# A minibinder against a cyanobacterial Appr-1-p processing protein

## The starting design and its site

The target is an Appr-1-p processing protein, or possibly one domain of it, from an unclassified member of the Cyanobacteriota. Every structure here, and every gain, loss or lack of change in binding, is a computational estimate rather than a measurement.

Target sequence: MHLKIIEKDILDVEHGIIAHQVHIQHPDGRTPGVFGAGLAKQVKDKYPNAYTDYRCRLWRLGDVQLVPINHRLIIANCAGQLTYGKDKRHTNYGALALCLCKLFDVEVEYRMPLYIPYGMGCGLAGGDWDIVSELIWEIVPQATICRLTKTLAT

Starting binder, 68 residues: SAFRLSLRRLMRMAPRSSPREKRAAFALIRILLRRGRGDDQDESVRAFLEELGVPPDQVEEFLREARE

The binder lays its second and third helices against a mostly helical face of the target. On helix 2, Ala24, Leu28, Ile31 and Leu32 cover a hydrophobic patch formed by the target's Tyr93, Ile131, Leu135 and Ile139. Binder Arg20 and Glu21 rest against target Phe104 and Cys101, and Ala27 against target Glu138. Further along, binder Arg30, Arg34 and Arg35 form salt bridges with target Glu134, and Arg30 also reaches Glu138.

In the following loop, binder Asp40 pairs with target Arg89. Helix 3 then sets Ser44 against target Tyr93, Phe48 against Gly94, Ala97 and Leu98, and Glu51 against Arg60. Each mutant is made from the best design so far and compared with it.

## The polar rim

In simulations of the complex, the R34Q mutant is predicted to bind about as favorably as the starting design. Arg34, on binder helix 2, forms a salt bridge with target Glu134, whereas the neutral glutamine finds no lasting partner. The bridge seems dispensable, perhaps because neighboring binder arginines also serve Glu134. The starting design stays.

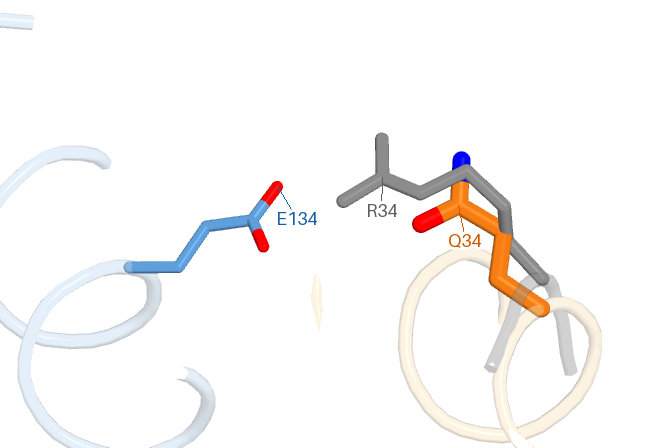
R34Q beside target Glu134, with the old side chain in gray, the new one in orange and the target's residues in blue. Only one of the repeated predictions is pictured each time, with dashes for its possible hydrogen bonds; the text goes by what most predictions agree on, which may be fewer bonds.

Following E21L/R30K/A47Q, the binder is predicted to bind about as tightly as before. On helix 2, Leu21 touches target Cys101 as the glutamate did, while Lys30 drops the arginine's salt bridges to Glu134 and Glu138. On helix 3, Gln47 reaches target Leu61, where alanine only grazed Asn92. These changes may each be minor or may cancel, and none is kept.

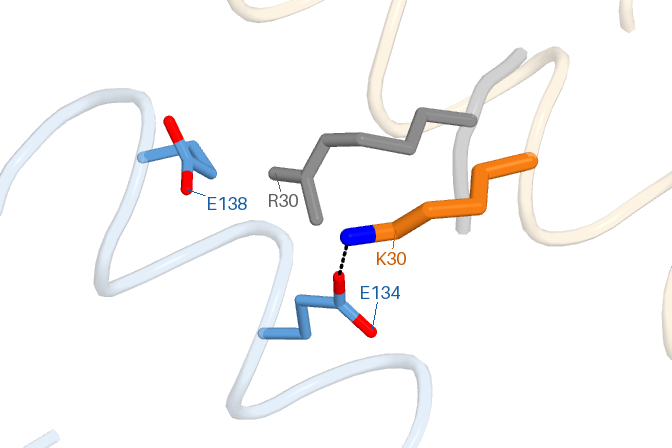
R30K with target Glu134 and Glu138.

With D40H, computed binding comes out about equal to that of the starting design. In the binder's loop, the salt bridge to target Arg89 becomes a hydrogen bond. The pose also shifts, moving binder residues 20 and 21 toward target Leu98 and taking Ala24 off Ile139. A negative charge at position 40 appears unnecessary here, and the starting design remains the reference.

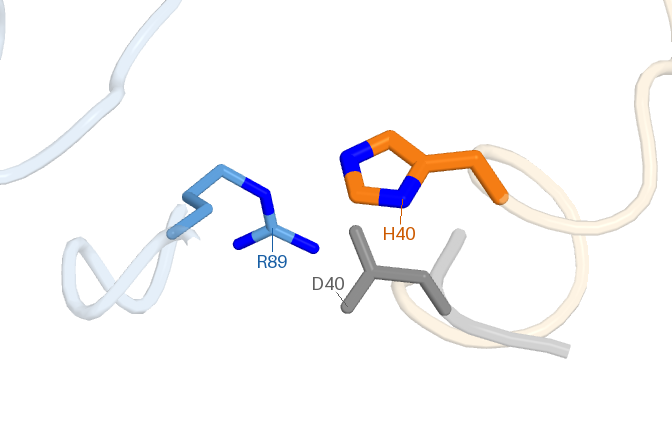
D40H with target Arg89.

With E21L/D40S/E51D, the binder's modelled hold on the target loosens. Leu21 touches target Leu98 as well as Cys101, and Ser40 hydrogen-bonds to Arg89 in place of the salt bridge. Asp51, on helix 3, still meets target Leu98 but no longer pairs with Arg60. Aspartate is one carbon shorter than glutamate, so lost reach is a plausible cause, although E51D is never tested alone. The mutant is set aside.

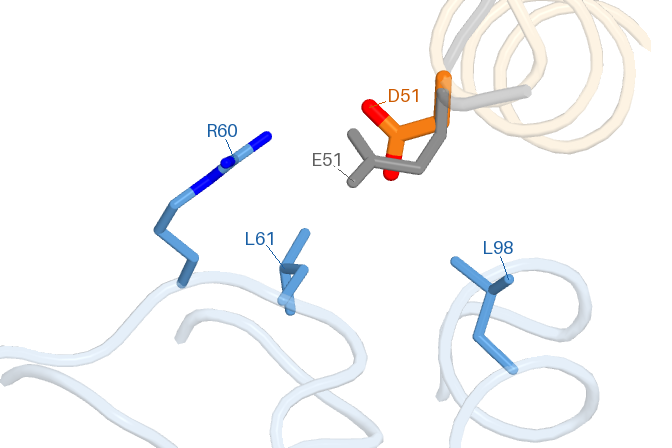
E51D with target Arg60, Leu61 and Leu98.

The E21R mutant is predicted to bind more favorably than the starting design. Arginine keeps the contact with target Cys101 and adds a salt bridge to Asp105. Its long chain can lie along the surface and deliver a positive charge to that carboxylate, which neither glutamate nor leucine can do. This likely explains the gain, and E21R becomes the best design so far.

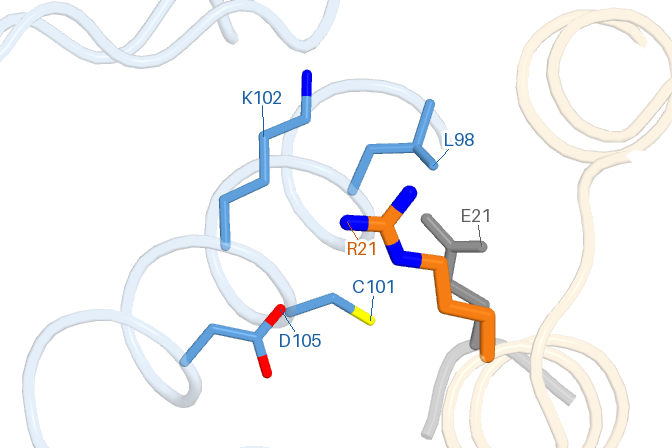
E21R with target Leu98, Cys101, Lys102 and Asp105.

## Around the target's Arg89 and Tyr93

After S44D, the binder is expected to bind as tightly as the best design so far. Ser44, on helix 3, rests against target Tyr93 and hydrogen-bonds to its backbone. Aspartate keeps both interactions, touches Asn92 and forms a salt bridge with Arg89. The cost of taking a carboxylate out of water may offset the new pairing. The substitution is not adopted at this point.

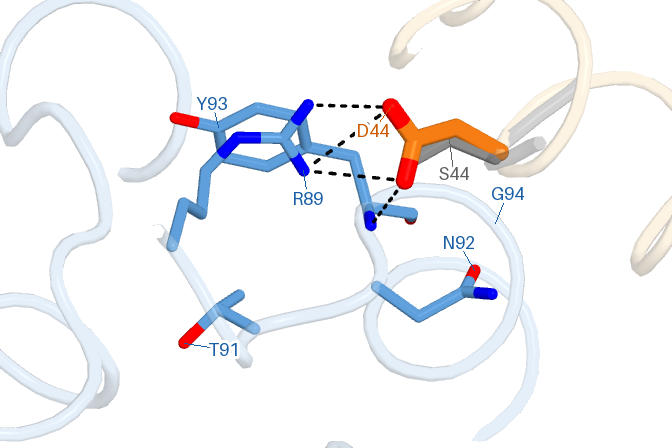
S44D with target Arg89, Asn92 and Tyr93.

With L28I/R34K/S44V, predicted binding is far weaker, and the binder cannot be placed on the target with confidence. Only the old contacts can guide an explanation. Binder Leu28 sits against target Tyr93, Gly94 and Leu135, where a side chain branched close to the backbone may fit poorly, and valine cannot make the side-chain hydrogen bond of Ser44. R34K is a less likely cause, since glutamine was tolerated there. All three are discarded.

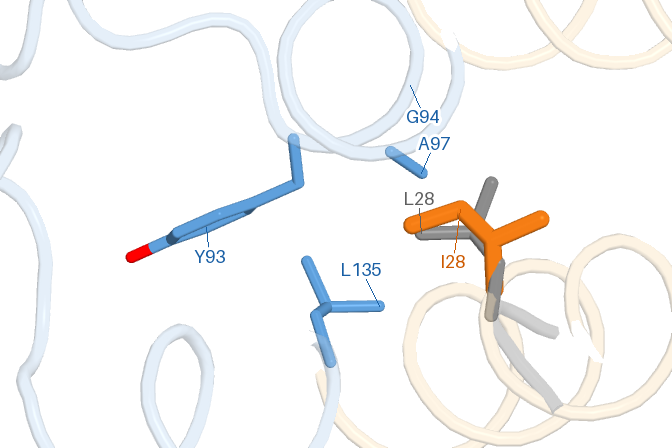
L28I with target Tyr93, Gly94, Ala97 and Leu135.

With D40E/Q41A/S44D, the computed hold on the target tightens. Binder Glu40 only brushes target Arg89, as Asp40 does in the best design so far, and Ala41 gives up the glutamine's faint contact with it. Asp44 again bridges to Arg89 while holding the Tyr93 backbone. Elsewhere, binder Arg37 pairs with target Asp128, and Glu43 gains a backbone hydrogen bond to Asn92. S44D alone was neutral, so the benefit seems to need one or both of its companions, perhaps through a resettling of the loop. All three are carried forward.

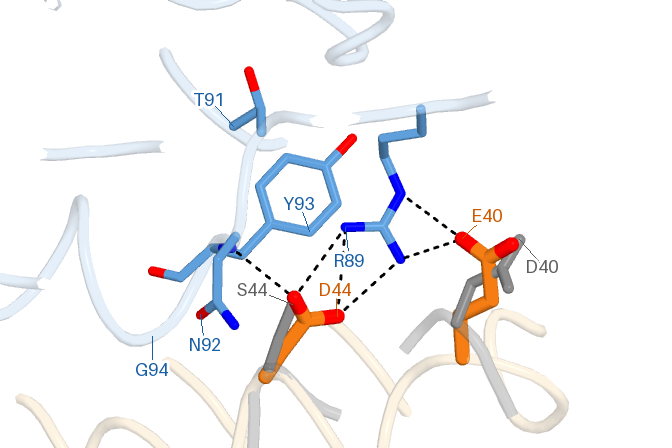
S44D and D40E with target Arg89, Thr91, Asn92 and Tyr93.

## Along helix 2

In the simulated complex, the R20E mutant is predicted to bind more favorably than the best design so far. Binder Arg20 lay against target Phe104 and hydrogen-bonded to the backbone of Ile139. Glu20 instead lies against Lys102, close to the like charge of Asp105, which hardly explains a gain. The whole pose shifts, however: binder Arg21 moves from Cys101 to Leu98, and Arg23 comes to touch Cys101 and pair with Asp105, while Ala24 leaves Ile139. The benefit may come from this new seating. R20E is kept.

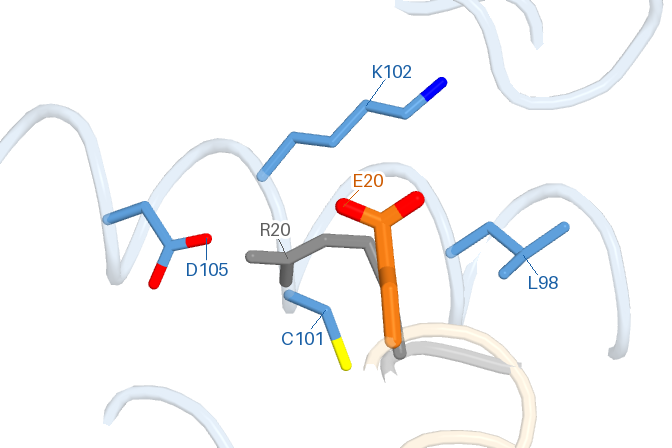
R20E with target Leu98, Cys101, Lys102 and Asp105, the old binder laid onto the new pose.

Following A24N, the binder is predicted to bind far less tightly. In the current pose, Ala24 nestles against target Ala97 and Leu98. Asparagine meets Cys101 and Ile139 instead, and the binder's Glu20, Arg23 and Ala27 each lose a contact. A larger, polar group in this nonpolar spot probably disturbs the seating of the helix. Alanine stays.

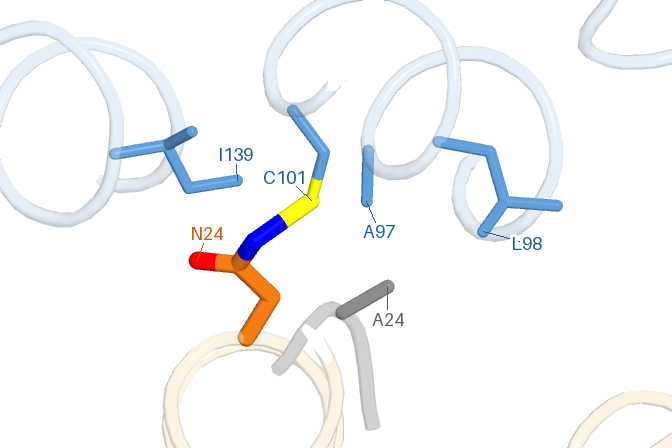
A24N with target Ala97, Leu98, Cys101 and Ile139.

With I31L, modelled binding comes out far weaker than for the best design so far. Leucine touches the same target residues as isoleucine, namely Ile131, Glu134 and Leu135, but binder Ala24 loses Leu98 and Ala27 loses Glu138. The contacts only partly account for so large a drop. Since the two residues are isomers, the position appears to depend on shape as well as hydrophobicity. Ile31 is retained.

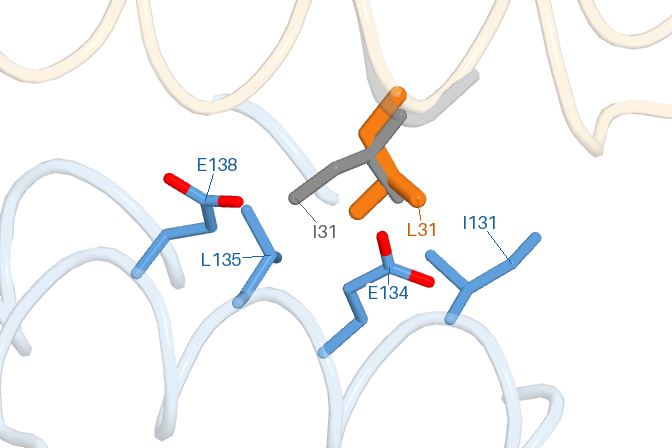
I31L with target Ile131, Glu134, Leu135 and Glu138.

With A27R, the predicted hold loosens greatly. Arginine keeps the alanine's contacts with target Glu138 and Ile139 and adds a hydrogen bond to the Glu138 backbone. Yet binder Arg23 comes away from Cys101, and Ala24 from Leu98. The bulky side chain may prop the helix off the surface, costing more than its hydrogen bond returns. It is not kept.

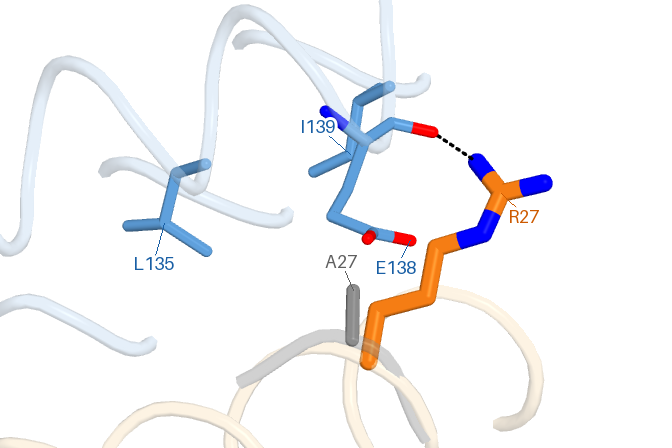
A27R with target Leu135, Glu138 and Ile139.

The E20R/A27G/R35I mutant is computed to bind less favorably than the best design so far. The restored Arg20 lies along target Leu98, Cys101 and Lys102 and pairs with Asp105. Gly27, however, only skims the target, Ile35 touches Ile131 but forfeits the salt bridge to Glu134, and binder Ala24 loses Leu98. Glycine also tends to destabilize helices. No single cause can be picked out, and the mutant is dropped.

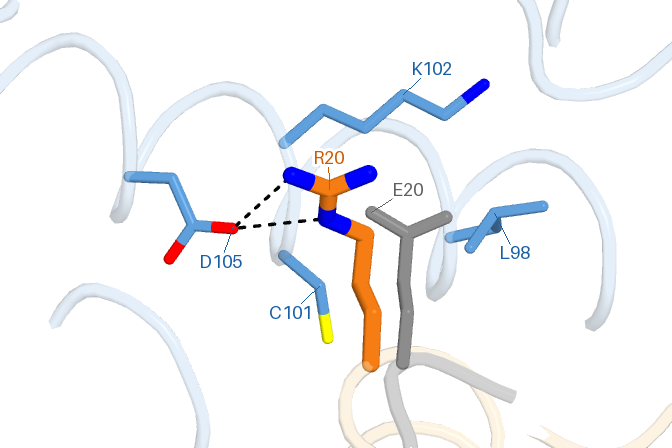
E20R with target Leu98, Cys101, Lys102 and Asp105.

After A27I/I31V/R35A, the binder is expected to bind much less tightly. Ile27 brings more bulk to the same target residues, Glu138 and Ile139. The shorter Val31 no longer reaches Ile131, Ala35 loses the arginine's contacts with Asp130 and Glu134, and binder Leu32 comes off Tyr93. New salt bridges from binder Arg34 to Glu138 and Arg37 to Asp128 apparently cannot make up for the poorer fit. None of these substitutions survives.

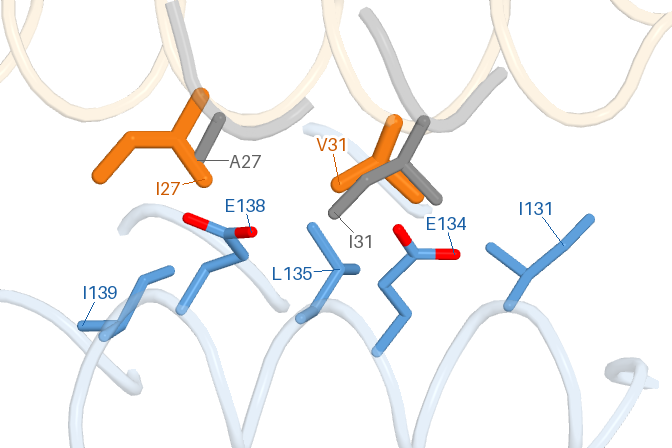
I31V and A27I with target Ile131, Glu134, Leu135, Glu138 and Ile139.

With R21I/R23K/R30F, computed binding is far weaker, and no reliable placement of the binder emerges. Three arginines go at once: Arg21, which rests on target Leu98, Arg23, which grips Cys101 and Asp105, and Arg30, which pairs with Glu138. Lysine keeps the charge but lacks arginine's broad hydrogen-bonding head, and the other two replacements are nonpolar. Their combined loss may leave the helix poorly anchored. The arginines remain.

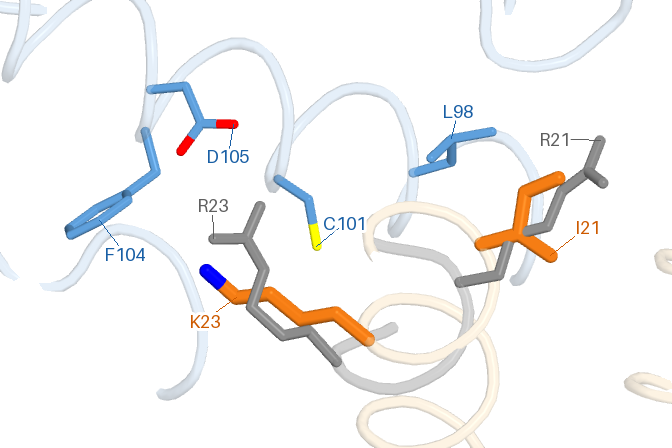
R23K and R21I with target Leu98, Cys101, Phe104 and Asp105.

With E20G/R21I/I31V, the modelled hold slackens sharply. Gly20 and Ile21 make only glancing contact near target Leu98. Val31 keeps the isoleucine's partners this time, but binder Ala27 loses Glu138 and Leu28 loses Leu135. Added salt bridges from binder Arg34 and Arg35 again fail to compensate, which suggests that close packing counts for more here. The best design so far stands.

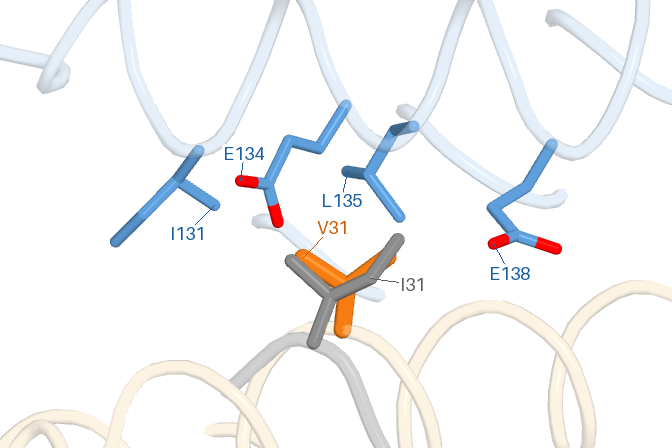
I31V with target Ile131, Glu134, Leu135 and Glu138.

In simulation, the R23P/L28Y/I31F mutant is predicted to bind far less favorably, with no trustworthy pose to inspect. Proline removes the side chain that engaged target Cys101 and Asp105, and it tends to break helices. Aromatic rings at binder positions 28 and 31 may be too large for the spaces beside target Tyr93, Ile131 and Leu135. Any of these could be responsible, and none is kept.

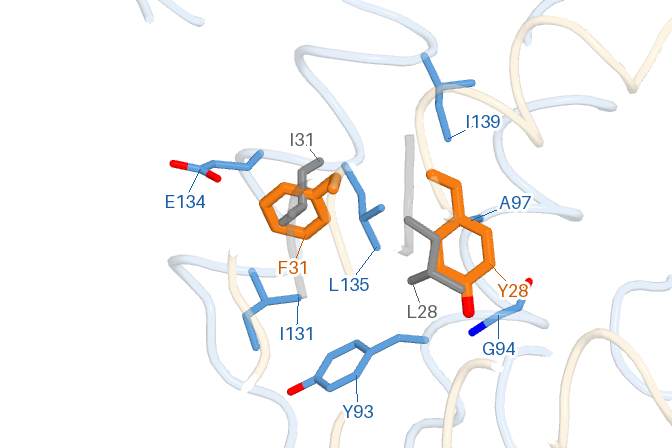
L28Y and I31F with target Tyr93, Ile131, Glu134 and Leu135.

## Helix 3 and the binder's periphery

Following R34D/A47T, the binder is predicted to bind more tightly. Asp34 gives up the salt bridge to target Glu134, as Gln34 did without penalty. Thr47, where alanine had no stable contact, tucks against target Leu61, Asn92 and Ala95 and hydrogen-bonds to Asn92. Its methyl and hydroxyl groups suit this partly polar spot. The pose shifts too: binder Glu20 moves to Phe104, and Arg21 returns to Cys101 and Asp105 as Arg23 leaves Cys101. Thr47 is a plausible contributor, but neither substitution is tested alone. Both are carried forward.

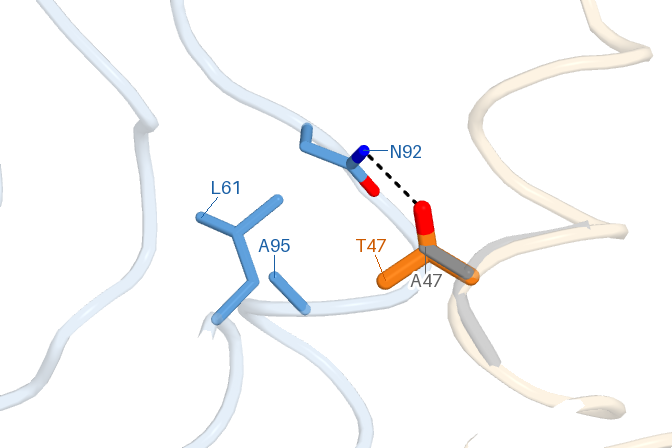
A47T with target Leu61, Asn92 and Ala95, the old binder laid onto the new pose.

With R16G, predicted binding comes out weaker than for the best design so far. Neither residue at this binder loop position makes a lasting contact with the target, so the contacts do not explain the result. Glycine may make the approach to helix 2 too flexible. Arg16 stays.

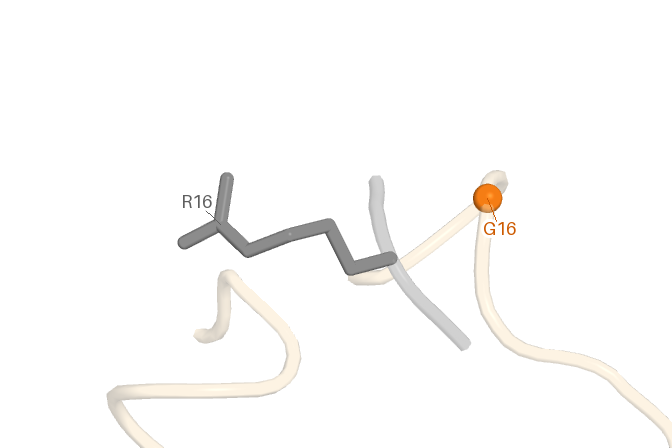
R16G, with no target residue near enough to be drawn.

## What this target wants from a binder

The best design overall carries R20E/E21R/R34D/D40E/Q41A/S44D/A47T. It is predicted to bind far better than the starting design, and its interface is modelled with confidence.

Final binder: SAFRLSLRRLMRMAPRSSPERKRAAFALIRILLDRGRGDEADEDVRTFLEELGVPPDQVEEFLREARE

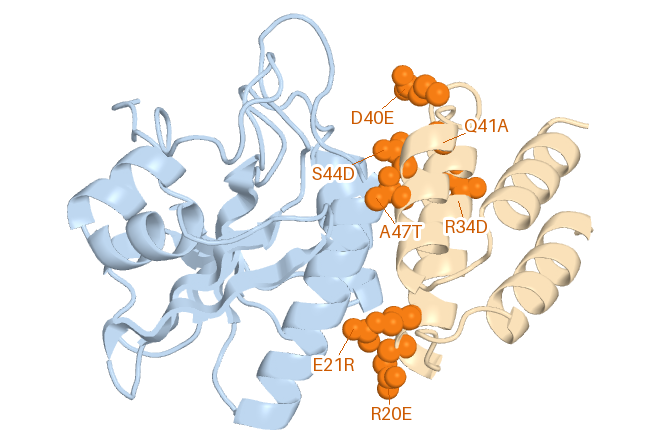
The final complex, with the target in pale blue, the binder in pale orange and the side chains that differ from the start as orange spheres.

The predictions favor a closely fitted hydrophobic face on binder helix 2. Alanines at 24 and 27 appear to let the helix lie close to the target, while Leu28, Ile31 and Leu32 cover its Tyr93, Ile131 and Leu135. Phe48 extends this face over target Gly94, Ala97 and Leu98, although neither it nor Leu32 is varied.

Around that face, the predictions favor arginine at binder position 21, toward target Asp105, and glutamate at 20, apparently for its effect on the pose. The best design also keeps Arg30, Arg35 and Arg37 facing the target's acidic Glu138, Glu134, Asp130 and Asp128, whereas position 34 needs no positive charge. On helix 3, it offers Asp44 to target Arg89 and the Tyr93 backbone, in company with Glu40 and Ala41. The small, polar Thr47 meets Asn92, and the long Glu51 reaches Arg60.

The computed results argue against asparagine at 24, bulk at 27, even a conservative swap at 31, and glycine at 16. Less certainly, because the substitutions come in groups, they argue against replacing Leu28, removing several helix 2 arginines together or shortening Glu51. On this surface, an added salt bridge or hydrogen bond is not predicted to pay if it comes at the expense of the helix's fit.